Biochemist: The target is a bacterial BrnT family toxin: MNFEWNELKDQRNYKKHGIFFAEAATALFDPHAIQIPDHDSDSSEERFIALGYSIKSRLLIVVYTIRTYVGKEEVYRIISARKATKTEQKQYEK

The starting nanobody, numbered sequentially along its chain, is: DVQLVESGGGLVQAGGSLGLSCAASGTIFDLNAMGWYRQAPGKQREMVATSFLSTAKAYADSAKGRFTISRDNAKNTVYLQMNSLKPEDTAVYYCNYLDFDPDPYSEQYWGQGTQVTVSS

The predicted pose of the binder on its target:
Amino acid sequence: MNFEWNELKDQRNYKKHGIFFAEAATALFDPHAIQIPDHDSDSSEERFIALGYSIKSRLLIVVYTIRTYVGKEEVYRIISARKATKTEQKQYEK
Amino acid sequence: DVQLVESGGGLVQAGGSLGLSCAASGTIFDLNAMGWYRQAPGKQREMVATSFLSTAKAYADSAKGRFTISRDNAKNTVYLQMNSLKPEDTAVYYCNYLDFDPDPYSEQYWGQGTQVTVSS
Repeated sequence: MNFEWNELKDQRNYKKHGIFFAEAATALFDPHAIQIPDHDSDSSEERFIALGYSIKSRLLIVVYTIRTYVGKEEVYRIISARKATKTEQKQYEK
Repeated sequence: DVQLVESGGGLVQAGGSLGLSCAASGTIFDLNAMGWYRQAPGKQREMVATSFLSTAKAYADSAKGRFTISRDNAKNTVYLQMNSLKPEDTAVYYCNYLDFDPDPYSEQYWGQGTQVTVSS
């Protein structure tokens, strides 16, 4: 699985939420992760939201996009990440 | 504590290749990420490539197709093979170690950096 992200956004996300994008990416490996599209985006690039446990055993909300290049495998671009709220945790546990 | 020892920097002509390595020692946590960042004069530090989990990798847009990160877990060593180098790749390259220890502190460590200079 291949990932990418903007370094400045990674630094800002860590300062704001305490989560590095490298950890956030690990939440996409959770086999029980819930994934939904983000239809509120005004860009031409569709965004997705994953609710899953990271390797550090923290339940995260991860916003990402998927980029597919001609003749190449998919790349997951991490946009933002934060801890799940109590309401989101209940959704995951159902 | 983790200590990082970088090697492999130097001067190379545009279009050339250079390999970097970074060995981690000390108190190594099994679940970690190791990678390469760079900082050119007057610019902010940027991620170049990160290896985490046994098979997961992240690359900056500027590195894709030219740079390859690899890892020898037995040696706690990460490598960056840089091909098709351009003058804009000139920077100090820093090794980074980030542990995924679920205890309350995630620790991040940096090497002292190695200079890569790409001449026209």

Where does it sit?

Structural biologist: Its CDR2 pairs with the target strand at F3 and covers W5, while CDR3 reaches target F20, A22, I55 and K56. All structures and binding effects here are computed, not measured.

Biochemist: In CDR2, F52 touches target F3, W5, A25 and T26, and K57 makes a backbone hydrogen bond with F3. How does F52I/K57T compare in affinity?

Structural biologist: It is predicted to far outperform the start and becomes the baseline. I52 rests against target W5 and A22, while T57 keeps the backbone bond and adds a hydrogen bond to N2. This mutant alone cannot apportion the credit.

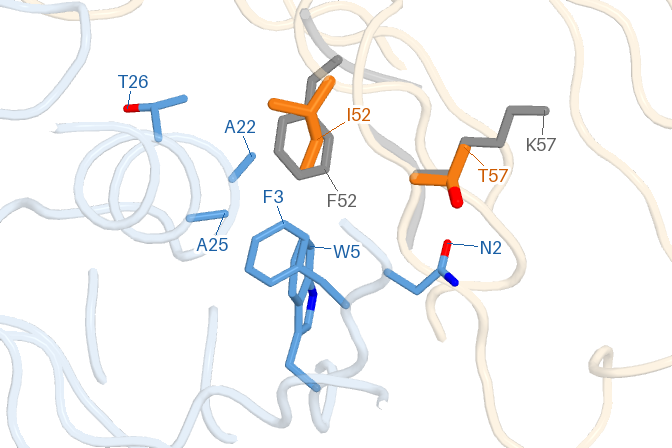
F52I/K57T near target N2, F3, W5 and A22, with old side chains gray, new ones orange and target residues blue. Each close-up shows one of several predicted models, with close polar atoms joined by dashes; some don't hold up in repeat predictions, and the text doesn't count them.

Biochemist: CDR2's T55 grazes target M1 and F29, and CDR3's F100 contacts A22, E23, I55 and K56. Is T55Y/F100W stickier?

Structural biologist: Likely far less sticky, with no reliable placement on the target. Either larger side chain might crowd the interface.

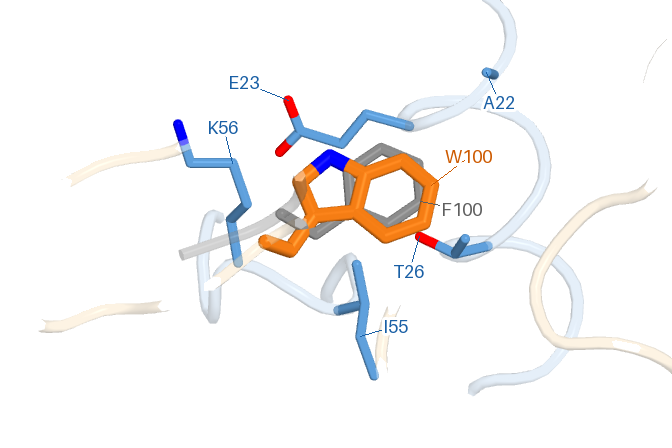
F100W beside target A22, E23, I55 and K56.

Biochemist: CDR2's A58 lies against target F3 and W5. Should A58S improve things?

Structural biologist: Expect a steep decline, with no dependable pose. A hydroxyl probably pays to shed water beside those aromatic rings.

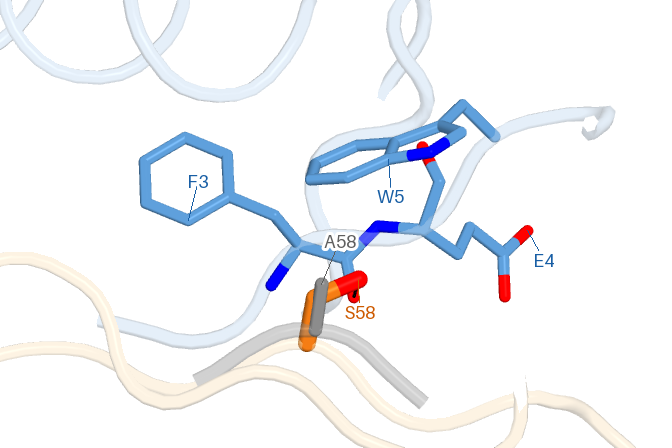
A58S beside target F3, E4 and W5.

Biochemist: I52 touches target W5 and A22. How does reverting it, I52F, affect the favourability of binding?

Structural biologist: Predicted favourability drops sharply and the pose becomes uncertain. So K57T alone does not deliver the earlier gain; alongside T57, the isoleucine matters.

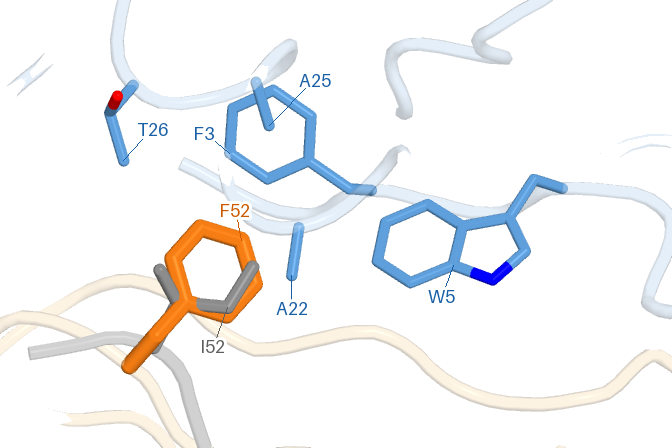
I52F near target F3, W5 and A22.

Biochemist: Describe how I52D binds, with a charge at that W5 and A22 contact.

Structural biologist: Far more weakly than the baseline, by prediction, with no settled pose. Burying a carboxylate against nonpolar groups is probably costly.

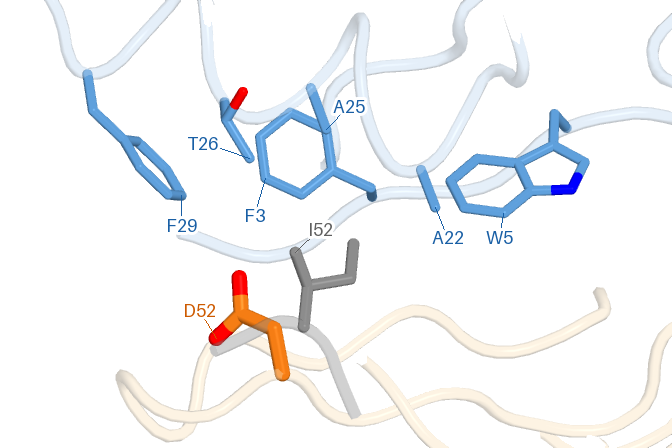
I52D, laid onto the baseline pose, near target W5 and A22.

Biochemist: How does I52T compare, keeping isoleucine's beta branch at that spot?

Structural biologist: Its predicted affinity falls far short, and placement is unreliable. Threonine is smaller and polar, so branching alone seems insufficient.

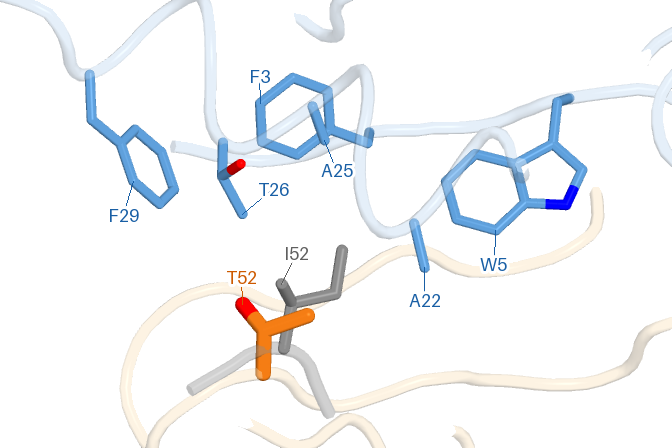
I52T, laid onto the baseline pose, near target W5 and A22.

Biochemist: Is I52M, nonpolar but unbranched, stickier against target W5 and A22?

Structural biologist: Likely much less sticky, without a convincing pose. A long, flexible chain may fill that space poorly.

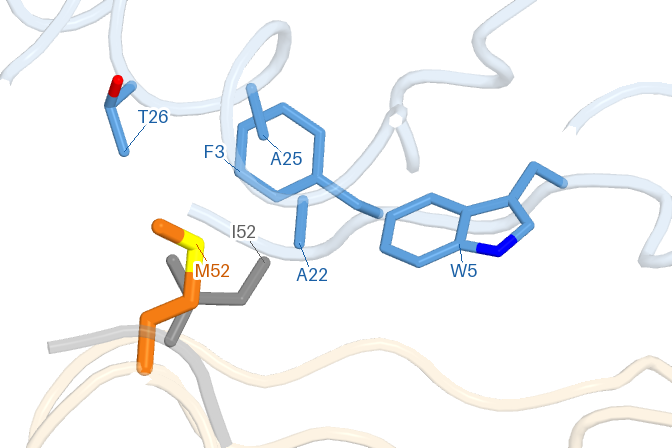
I52M, laid onto the baseline pose, near target W5 and A22.

Biochemist: Besides that I52 contact, CDR3's S106 hydrogen bonds to target K56. Should I52L/S106D help?

Structural biologist: Expect a large decline and no trustworthy pose. Aspartate could in principle pair with the lysine, but the pair of mutations hides its own effect.

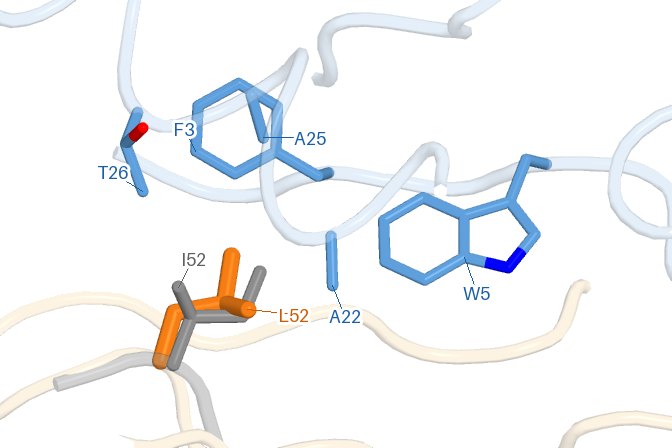
I52L near target F3, W5 and A22.

Biochemist: CDR1's L31 touches target I55, and CDR3's L98 touches F20. What does L31Q/L98A do to favourability?

Structural biologist: It plunges in the prediction, leaving the pose undefined. Alanine may uncover target F20, though glutamine could also contribute.

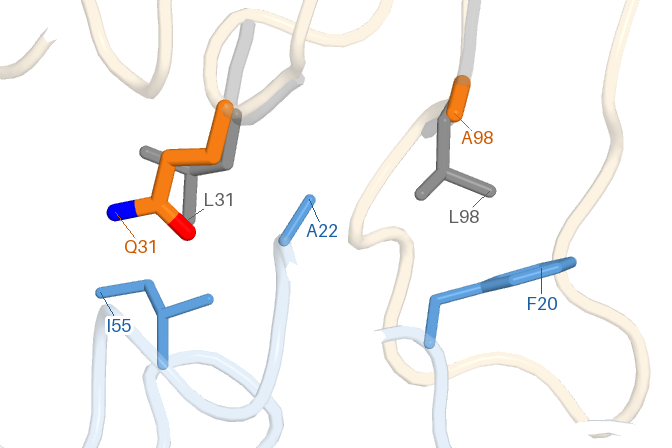
L31Q/L98A near target F20, A22 and I55.

Biochemist: Describe how I52L alone binds at target W5 and A22.

Structural biologist: Far more weakly, as modelled, again without a secure pose. It could account for the I52L/S106D loss by itself. Leucine is isoleucine's isomer, so this site apparently reads shape as well as hydrophobicity.

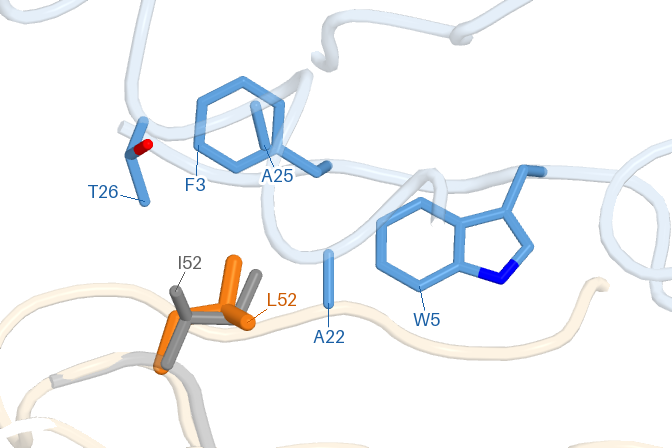
I52L near target W5, A22, A25 and T26.

Biochemist: Returning to L31, against target I55, how does L31R compare?

Structural biologist: It outperforms the baseline in predicted affinity and is carried forward. R31 still touches I55, and binder E107 gains contact and a hydrogen bond with target Y14. Arginine's hydrocarbon stem may preserve the packing while its charge stays solvated.

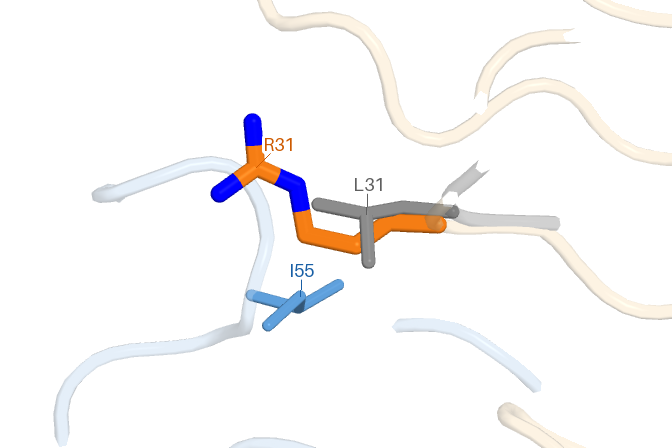
L31R beside target I55.

Biochemist: With R31 against target I55, is R31K stickier?

Structural biologist: Likely about the same, so R31 stays. Lysine also touches I55, suggesting that either long, positive side chain serves.

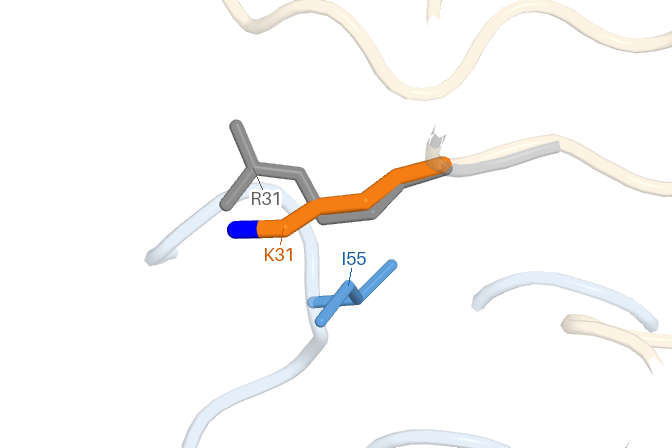
R31K beside target I55.

Biochemist: CDR3's D101 only brushes target K56. Should we expect D101N to help?

Structural biologist: Yes, improvement is expected, and it joins the baseline. N101 still only brushes K56. Binder Y37 leaves target E7 to touch Q11 and hydrogen bond with D10, while binder E46 nears the like-charged E7. Binder A56 loses target F29, and E107 loses its packing against Y14. The local contacts do not explain the gain.

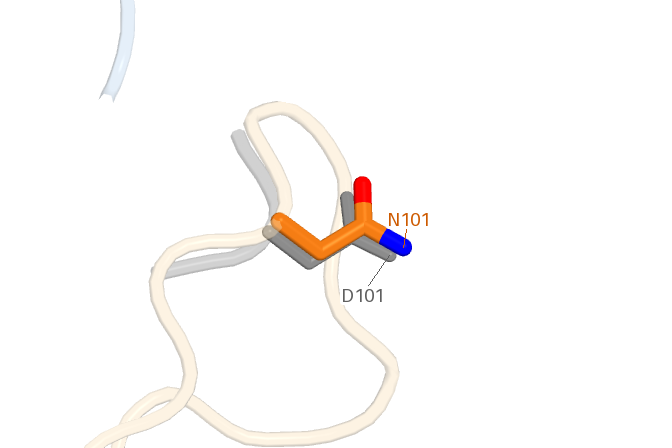
D101N, with no target residue close enough to be drawn.

Biochemist: CDR2's Y59 makes backbone hydrogen bonds with target F3 and W5, and F100 contacts A22, E23, I55 and K56. How does Y59P/F100W affect favourability?

Structural biologist: The computed favourability falls steeply, with no credible pose. Proline lacks an amide hydrogen and could break the strand pairing. But F100W appears in both heavy losses involving position 100, so it remains a suspect.

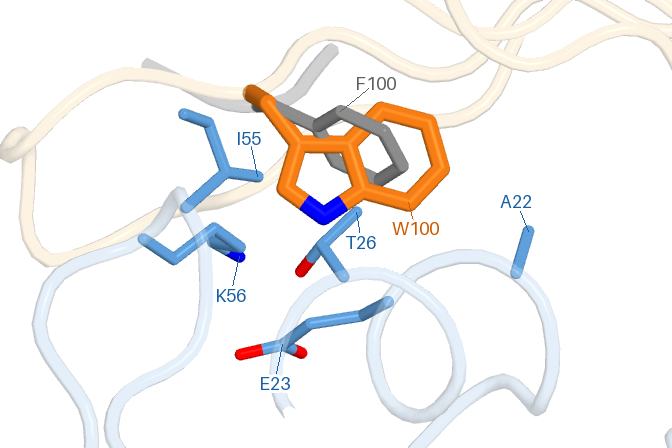
F100W, laid onto the baseline pose, near target A22, E23, I55 and K56.

Biochemist: CDR2's L53 touches target T26, F29 and I55. Describe how L53Y binds.

Structural biologist: More weakly than the baseline, by prediction. Y53 keeps only I55, so the ring probably cannot settle where leucine does.

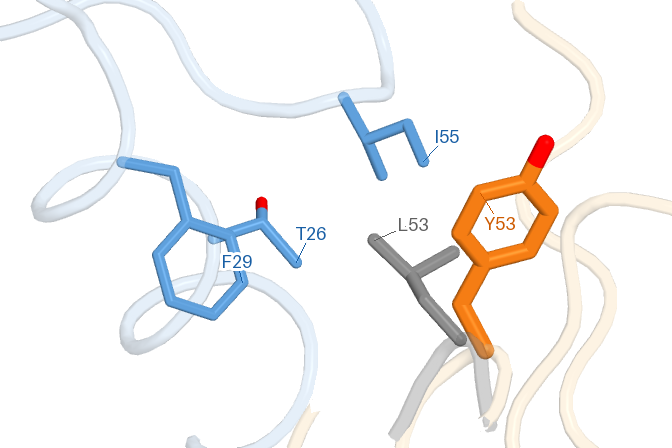
L53Y beside target T26, F29 and I55.

Biochemist: CDR2's T50 touches target W5, and A58 touches F3 and W5. How does T50L/A58V compare?

Structural biologist: It is predicted to fall short. Both positions keep their partners, and binder A56 and T57 regain target F29 and N2. However, binder Y37 loses D10 and Q11, and E46 moves away from E7. Extra bulk over W5 may shift the nanobody, though neither mutation is isolated.

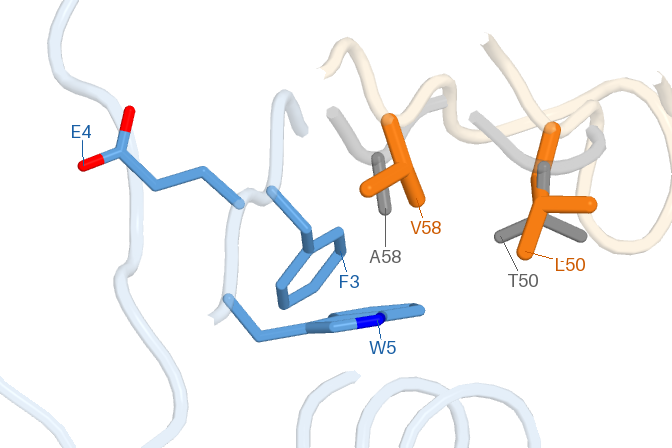
T50L/A58V beside target F3, E4 and W5.

Biochemist: Which design comes out best?

Structural biologist: L31R/F52I/K57T/D101N, with a confidently modelled interface and far better predicted binding than the start: DVQLVESGGGLVQAGGSLGLSCAASGTIFDRNAMGWYRQAPGKQREMVATSILSTATAYADSAKGRFTISRDNAKNTVYLQMNSLKPEDTAVYYCNYLDFNPDPYSEQYWGQGTQVTVSS

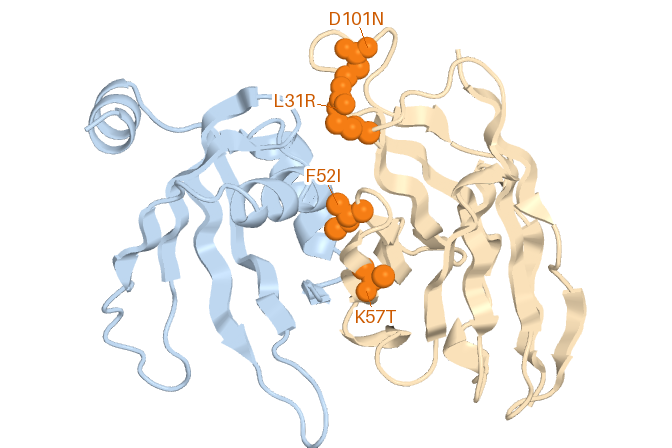
The final complex, with the target pale blue, the binder pale orange and side chains differing from the start as orange spheres.

Biochemist: So what does this target want from a binder?

Structural biologist: The predictions favor close packing around target F3 and W5: isoleucine specifically at binder position 52, small residues at 50 and 58, and backbone pairing through T57 and Y59. They favor leucine at 53, arginine or lysine at 31, and asparagine over aspartate at 101. L98 and F100 cover target F20, A22 and I55, although neither is changed alone. Around these, binder D61, K64 and E107 form modelled salt bridges with target R77, E4 and K56.

The predictions argue against polar groups at 52 or 58, other hydrophobic shapes at 52, and tyrosine at 53. Less certainly, they disfavor proline in the paired strand, trimming L98, and added bulk at 50, 55, 58 or 100.